# A minibinder against a GCN5-related N-acetyltransferase

The starting design is a helical minibinder of 64 residues, modelled against a GCN5-related N-acetyltransferase from Thermotogales.

Target sequence: MRVRVIFFEGGSDLMEKAFEIRRKVFIEEQKVSEEDELDGKDPESLHALLEVNGKYVGVSRIRRIGKGIFKIERVAILKEERGKGYGRFLMKEVERELVSRGAKKLVLNAQIQVKGFYERLGYEVKGEIFYEANIPHVRMEKVVER

Starting design: LNRVFLEILRAYEIMQIFNFSRREADEVFRNFEEAAKPDPEHEEENRRLLERLKKEYYREMFGE

Here is the predicted structure of the unmutated complex.
Amino acid sequence: MRVRVIFFEGGSDLMEKAFEIRRKVFIEEQKVSEEDELDGKDPESLHALLEVNGKYVGVSRIRRIGKGIFKIERVAILKEERGKGYGRFLMKEVERELVSRGAKKLVLNAQIQVKGFYERLGYEVKGEIFYEANIPHVRMEKVVER
Amino acid sequence: LNRVFLEILRAYEIMQIFNFSRREADEVFRNFEEAAKPDPEHEEENRRLLERLKKEYYREMFGE
């Protein structure tokens, strides 16, 4: 079994593969509007693709939002590939890559009902509840100095 | 619009993506048992969904 994460920028040919996964998970399955999913930020973003035995099965988007500050967004795994540990693997590899790129702090927006999971990964709630796609979220941050 | 229903479905997907442990899954389902109480208009629909997803998750992930 070969599992790896490929990192690329928004101008890459791999962007089409990332959009395929995001369309299936966010637009088709989660019913996020195309306008909300395709927000114009992909060209300036770093992207991750999870590859398992030559097949792309997972994706994430990362945005630099300050000096040493990276926001992790749009984490998705194809429905048929869930429950195999790939989501945790993808997240760990993204965090490792961002540290190698000078990250001091990682940021994500967590659905409030699952924030305990992110807390156990070292994230802390920062700020007030806000709604995204009609679901309540909080900003969470993790300090990742080496 | 049943917002709690949407919350449950999204949380369930997150649990599947990250392969939540039994402890983590227990916490999420408990959170939703509390969050569903103040929505009497959709109470039965949310309860049925939560019951179904809980049974499915423990069966598929933990062999129960």
């Amino acid at each position: 079994m070969r599992v790896r994460v490929i990192f690329f920028e928004g101008g890459s040919d791999l962007m089409e593969k990332a959009f395929e996964i995001r369309r299936k998970v966010f637009i088709e399955e989660q019913k996020v509007s195309e306008e909300d999913e395709l927000d114009g930020k992909d060209p300036e973003s770093l992207h991750a693709l999870l590859e398992v035995n030559g097949k792309y099965v997972g994706v994430s988007r990362i945005r630099r939002i300050g000096k040493g500050i990276f926001k992790i967004e749009r984490v998705a795994i194809l429905k048929e590939e869930r429950g195999k540990g790939y989501g945790r693997f993808l997240m760990k590899e993204v965090e490792r890559e961002l540290v190698s790129r000078g990250a001091k702090k990682l940021v994500l927006n967590a659905q409030i009902q699952v924030k305990g999971f992110y807390e156990r990964l070292g994230y802390e709630v920062k700020g007030e509840i806000f709604y995204e796609a009609n679901i309540p979220h909080v900003r969470m941050e993790k300090v990742v100095e080496r | 619009l049943n917002r709690v229903f949407l919350e449950i479905l999204r949380a369930y997907e997150i649990m599947q993506i990250f392969n939540f442990s039994r402890r983590e899954a227990d916490e999420v389902f408990r959170n939703f048992e509390e969050a569903a109480k103040p929505d009497p208009e959709h109470e039965e629909e949310n309860r049925r969904l939560l019951e179904r997803l809980k049974k499915e998750y423990y069966r598929e992930m933990f062999g129960e």

The binder's first helix supplies most of the interface. Its E7, R10 and E13 lie along the target's Q30, I135 and P136, while its I14, I17 and F18 meet a largely nonpolar target surface that includes V75, I77, V114 and F117. A loop carrying the binder's N19 and F20 leads into the second helix, which faces the target's R88, Q113, V114 and R120.

All structures and binding outcomes here are computed predictions, with no measurements behind them.

## The nonpolar patch around the target's V114 and F117

Does F20->E reduce how well the binder holds onto the target? Yes, the predicted hold is greatly reduced. The binder's F20 rests against the target's V114 and F117, whereas the variant cannot be placed on the target with any confidence. There are no new contacts to inspect, but putting a charge against nonpolar side chains is a likely cost. The swap is dropped.

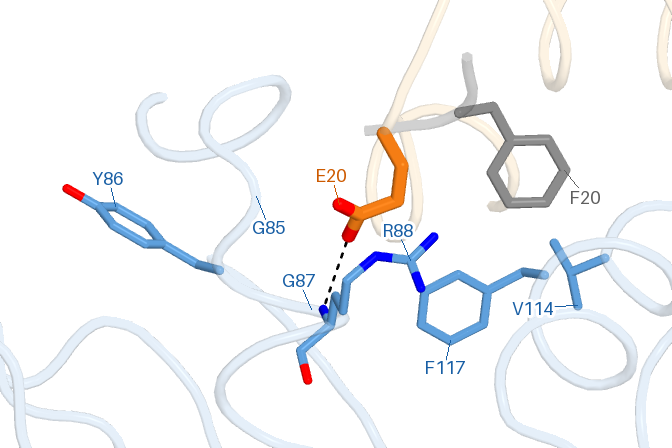
F20->E, with the old side chain in gray, the new one in orange and target residues, including R88, V114 and F117, in blue. In every panel, a dashed line is a polar contact in that particular model; a bond that most other predictions lack is treated as absent in the text.

How would F20->H change the binder's engagement with the target? It sharply weakens the modelled engagement, and again no reliable arrangement emerges. Histidine keeps a ring but is smaller and more polar, so it may cover the target's V114 and F117 too poorly to hold this design in place. The binder keeps F20.

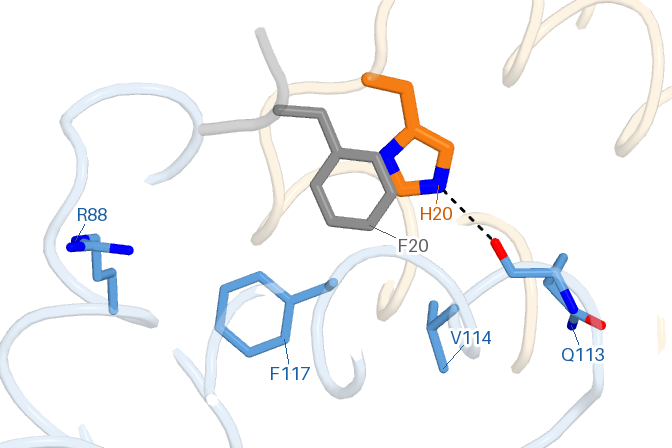
F20->H beside the target's R88, Q113, V114 and F117.

Is I14->P bad news for binding? Yes, predicted binding suffers badly. The binder's I14 touches the target's V114 from within the first helix, and with proline the binder's position becomes uncertain. Proline lacks the backbone hydrogen that a helical hydrogen bond needs, so it probably distorts the helix that also presents I17 and F18. Isoleucine stays.

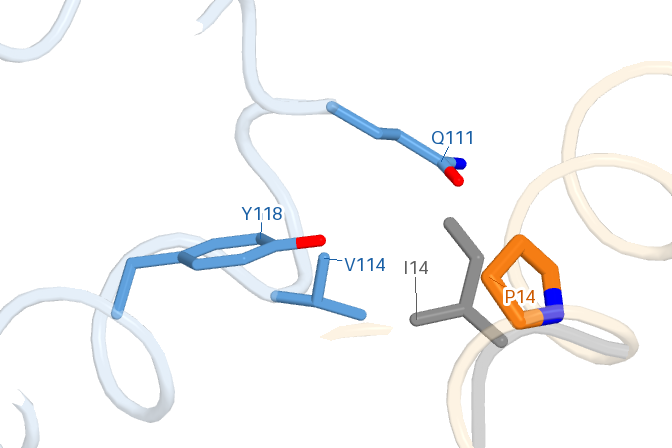
The I14->P variant laid onto the earlier design's pose, with the target's Q111, V114 and Y118.

Is the F18->W variant a stronger binder than the best design so far? No, it is predicted to be far weaker. The binder's F18 fits among the target's V75, G87, R88 and F117. Tryptophan reaches the target's M91 and L121 but gives up V75 and a backbone hydrogen bond to R88. The binder's R10 and I17 also lose hydrogen bonds, to the target's Q30 and G87 respectively, which suggests that the larger ring displaces the helix. The starting design still stands.

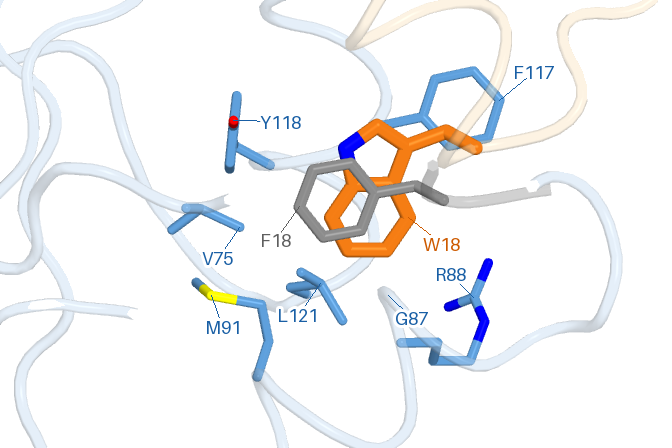
F18->W among the target's V75, R88, M91, F117 and L121.

## The charges at the target's R120 and E29

Does R23->E make the binder bind the target better? Yes, predicted binding goes up, and this becomes the best design so far. On the second helix, R23 holds a positive charge close to the target's R120. Glutamate makes no lasting contact in this variant, and the binder's E24 even loses its salt bridge to R120 and its contact with the target's F117. The gain therefore probably comes from relieving repulsion.

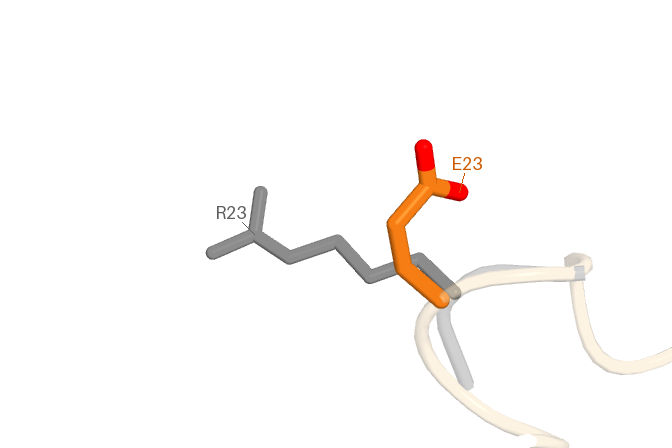
R23->E, with no target residue near enough to be drawn.

How does E13->I alter the interaction between binder and target? The computed interaction is enhanced, and the swap is carried forward. On the first helix, E13 hydrogen-bonds to the target's Q30 and pairs with its R82, but also sits near the negative charge of its E29. Isoleucine lies against E29 and Q30 with no such conflict, and the binder's R10 gains hydrogen bonds to the target backbone at K31 and A133. These changes apparently outweigh the lost polar contacts, including binder hydrogen bonds to the target's G83 and Q111.

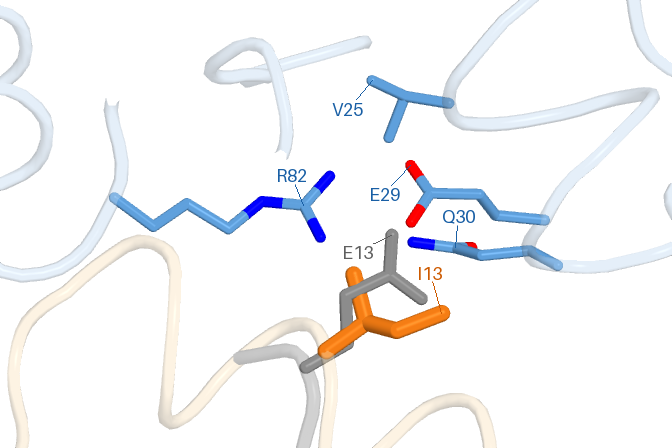
E13->I with the target's V25, E29, Q30 and R82.

## The rim along the target's Q113, K31 and I135

Does F32->L loosen the binder's hold on the target? No, the predicted hold becomes firmer, and leucine is kept. Both side chains lean on the target's Q113 from the second helix. The binder's I14 gains contact with the target's Q111, while its E7 loses a backbone hydrogen bond there and its E23 loses a salt bridge it had formed with the target's R120. These shifts do not clearly explain the gain.

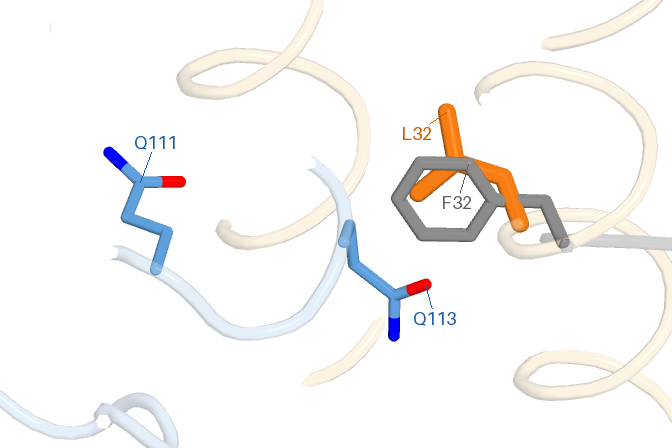
F32->L next to the target's Q111 and Q113.

How would L1->M, A36->V and P38->E together change engagement with the target? They strengthen the modelled engagement, and all three join the best design so far. At the binder's tip, L1 touches the target's N134, whereas M1 touches its K31. Binder positions 36 and 38 make no persistent contact before or after. Replacing a proline could steady the second helix, but no single swap can be credited.

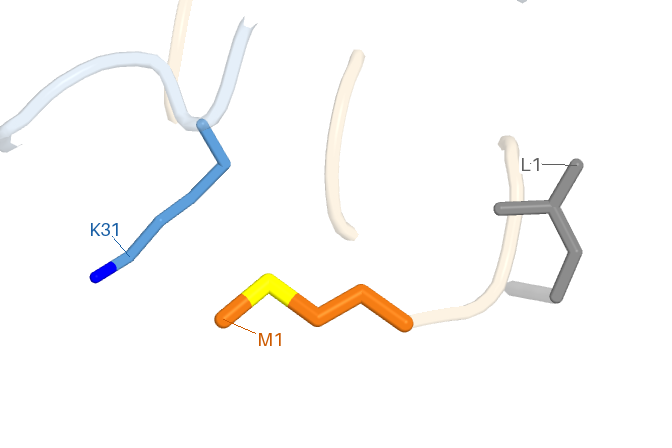
L1->M near the target's K31, with the old binder laid onto the new pose.

Is E7->M bad news for binding? No, the prediction is about the same. On the first helix, E7 hydrogen-bonds to the target's Q113 and lies across its I135 and P136. Methionine keeps that packing, loses the Q113 bond and makes a backbone hydrogen bond to the target's Q111, while the binder's R3 gains bonds to the target's N134. The exchange seems to balance, and E7 stays.

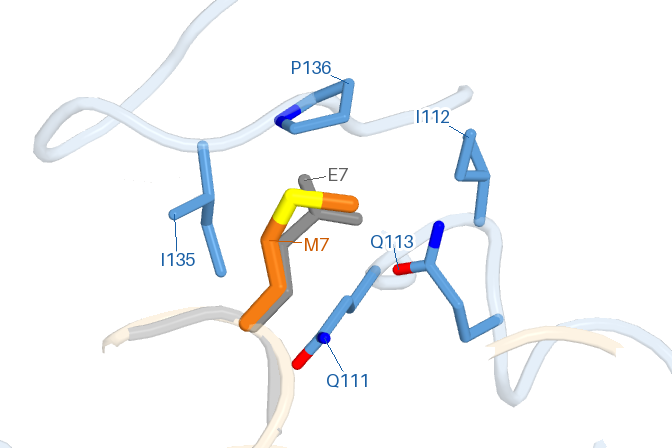
E7->M with the target's Q111, Q113, I135 and P136.

Is the L9->H variant a stronger binder than the best design so far? No, the two are predicted to be roughly equivalent. The first helix's L9 rests on the target's Q30, whereas histidine hydrogen-bonds to the target backbone at E29. This polar edge appears to accept either kind of contact. The swap is not kept.

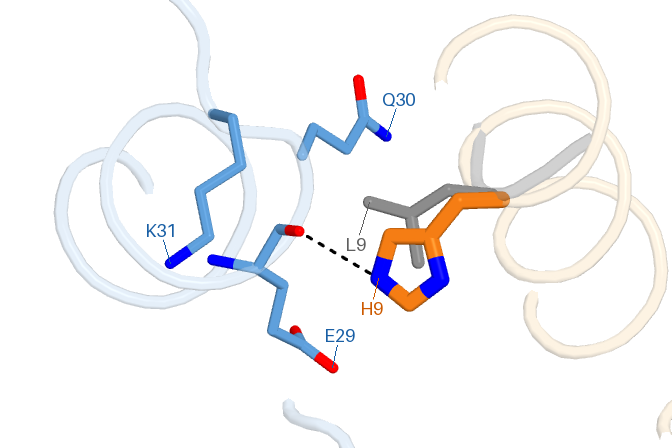
L9->H beside the target's E29, Q30 and K31.

## Contacts with the target's stretch from Q111 to Y118

Does F20->H, applied to the best design so far, make it bind better? No, predicted binding stays about the same, and F20 is retained. Histidine in the binder's loop keeps contact with the target's F117 but not its V114. The same swap is very costly in the starting design, so the swaps adopted since may give the interface enough support to absorb the loss. A swap's effect can depend on the rest of the sequence.

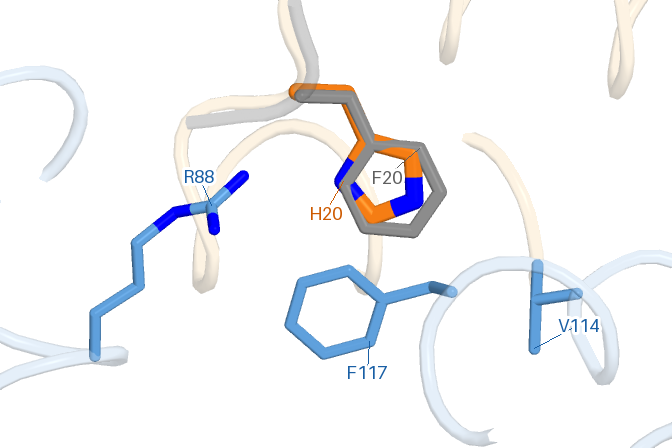
F20->H against the target's R88, V114 and F117.

How does E7->G alter the interaction with the target? It leaves the computed interaction essentially unaltered. Glycine gives up the contacts with the target's Q113, I135 and P136, although it and the binder's A11 gain backbone hydrogen bonds to the target's Q111. Together with the methionine variant, this suggests that the side chain at binder position 7 contributes little overall. The design keeps E7.

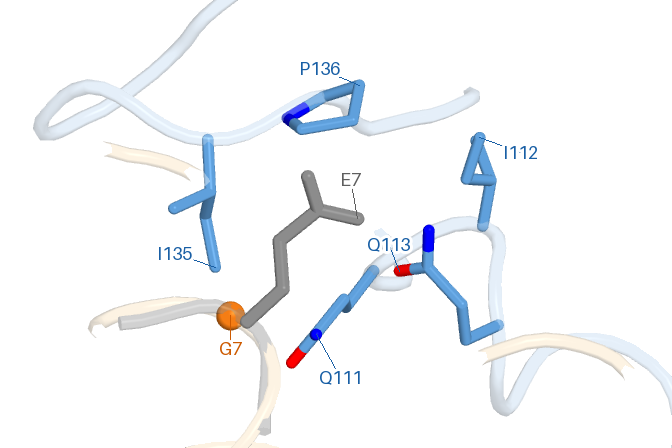
E7->G near the target's Q111, Q113, I135 and P136.

Does F18->L reduce the binder's hold on the target? No, the predicted hold is largely unaffected. Leucine no longer packs against the target's V75, R88 or M91, but it keeps G87 and F117, reaches Y118 and preserves the backbone hydrogen bond to R88. A fairly large nonpolar side chain seems sufficient here, even without a ring. With no gain, F18 stays.

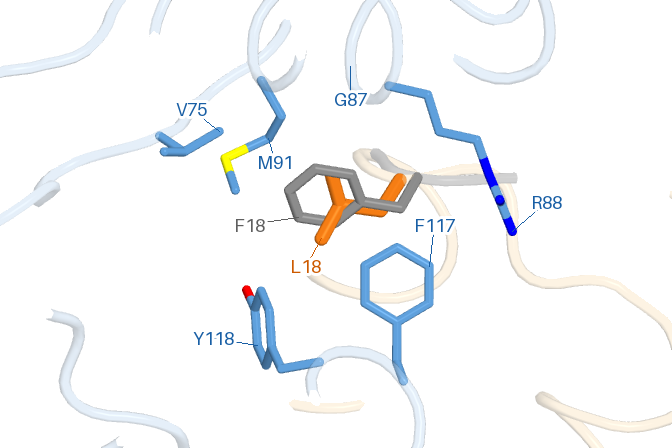
F18->L among the target's V75, G87, M91, F117 and Y118.

How would V28->Q change the binder's engagement? The modelled engagement is about unchanged. From the second helix, both residues touch the target's V114, and glutamine adds a hydrogen bond to the target backbone at Q113. However, the binder's N31 loses its own bond to that backbone, so one may simply replace the other. Valine is retained.

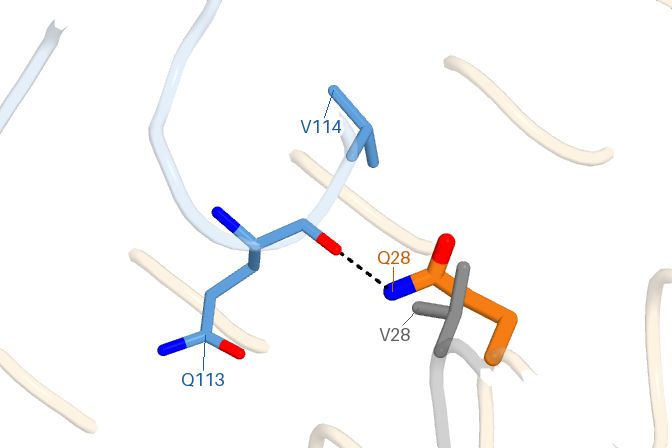
V28->Q with the target's Q113 and V114.

## The surface around the target's R82, R88 and R120

Is N19->Y bad news for binding? No, it is predicted to be neutral. Asparagine and tyrosine both sit against the target's G83 from the binder's loop. The larger ring finds no additional partner, which may be why it adds nothing. The swap is left out.

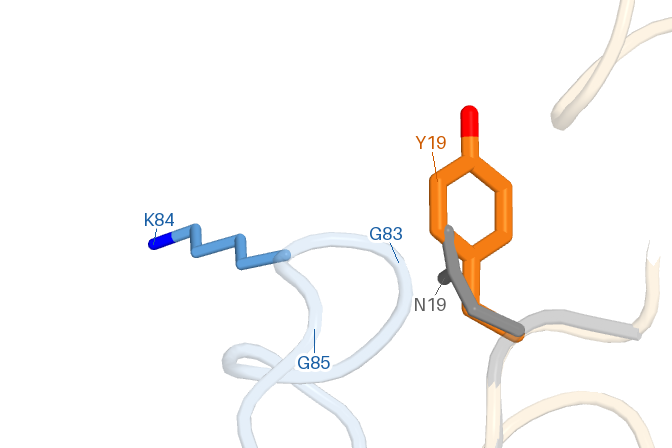
N19->Y along the target's G83, K84 and G85.

Is the F18->S variant a stronger binder than the best design so far? No, it is expected to be much weaker. Serine keeps the backbone hydrogen bond to the target's R88 and still touches its F117, but the packing against V75, G87, R88 and M91 disappears. Since leucine is tolerated, and tryptophan fares poorly in the starting design, this pocket seems to need nonpolar bulk within a limited size range. The binder keeps F18.

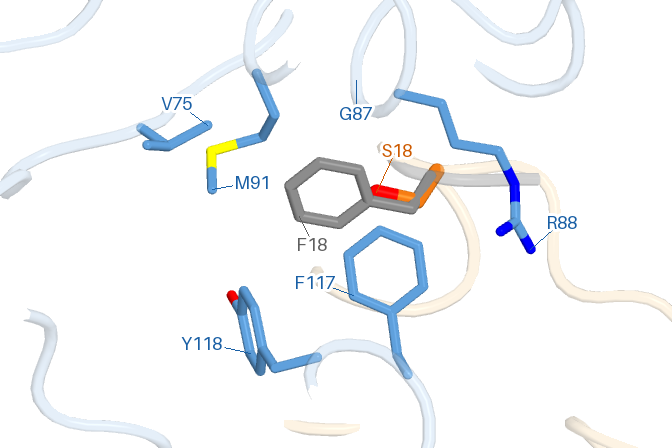
F18->S among the target's V75, G87, R88, M91 and F117.

Do R3->V, Q16->E and L32->T together make the binder bind better? No, predicted binding hardly moves, and none is adopted. Binder position 3 shifts from the target's Y131 to its N134, and position 32 still meets the target's Q113. At position 16, glutamate replaces a hydrogen bond to the target's R82 with a salt bridge, but brings a like charge near its E29. Those effects may cancel, though the swaps cannot be judged separately.

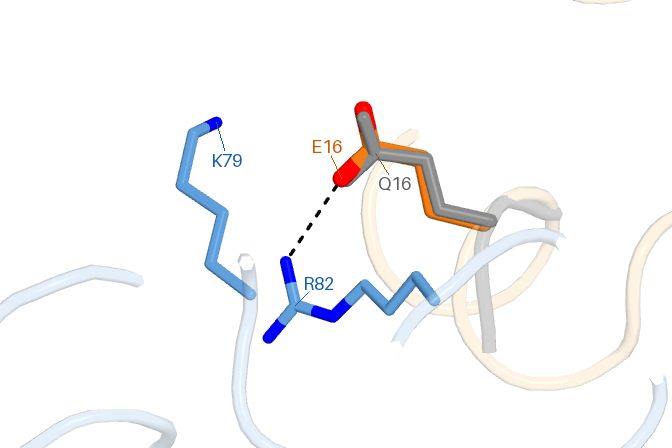
Q16->E beside the target's K79 and R82.

How does E27->G alter the interaction with the target? The computed interaction is much the same. On the second helix, E27 only grazes the target's G116 and R120, and glycine makes no sustained contact, so there is probably little to lose. E27 stays.

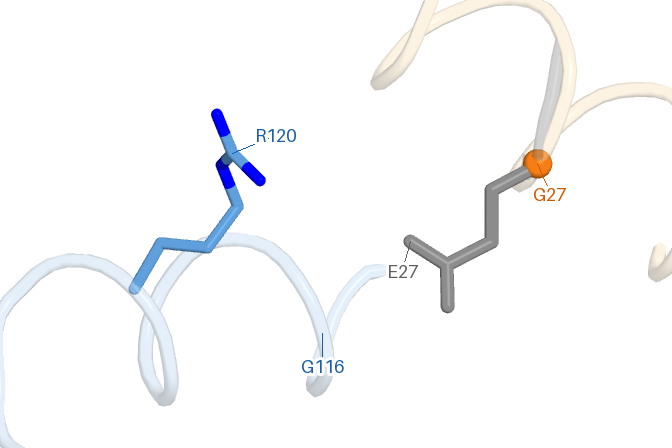
E27->G near the target's G116 and R120.

## The whole interface

The best design overall carries L1->M, E13->I, R23->E, F32->L, A36->V and P38->E. It is predicted to bind far better than the start, and its interface is modelled with confidence.

Final design: MNRVFLEILRAYIIMQIFNFSREEADEVFRNLEEAVKEDPEHEEENRRLLERLKKEYYREMFGE

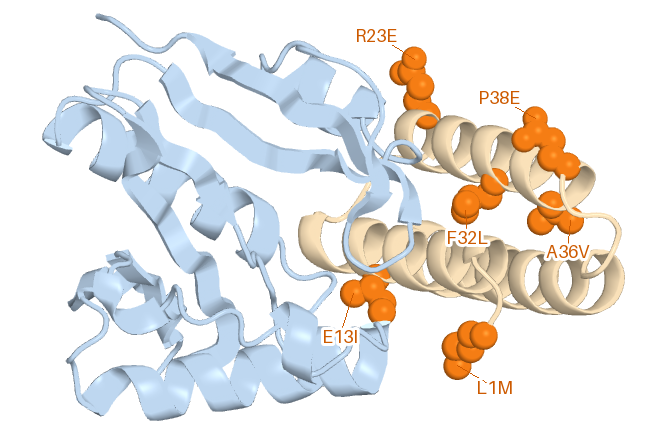
The whole final complex, with the target in pale blue, the binder in pale orange and the side chains that differ from the start as orange spheres.

The predictions favor a nonpolar center formed by the binder's I14, I17, F18 and F20, covering the target's V75, I77, M91, V114 and F117. Binder position 18 suits phenylalanine or leucine. Position 20 is safest as phenylalanine, since histidine is tolerated only in the improved design.

Around that center, they favor isoleucine at binder position 13 beside the target's E29, glutamate at 23 near its R120, and leucine at 32 against its Q113. The binder's R10 bonds to the target backbone and its E24 pairs with the target's R88, although no variant tests either directly. Binder positions 7, 9, 19, 27 and 28 accept the swaps tried with little predicted effect.

The choices the predictions disfavor are proline at binder position 14, serine or tryptophan at 18, glutamate at 20, and side chains at 13 and 23 that share the charge of the target's nearby E29 and R120.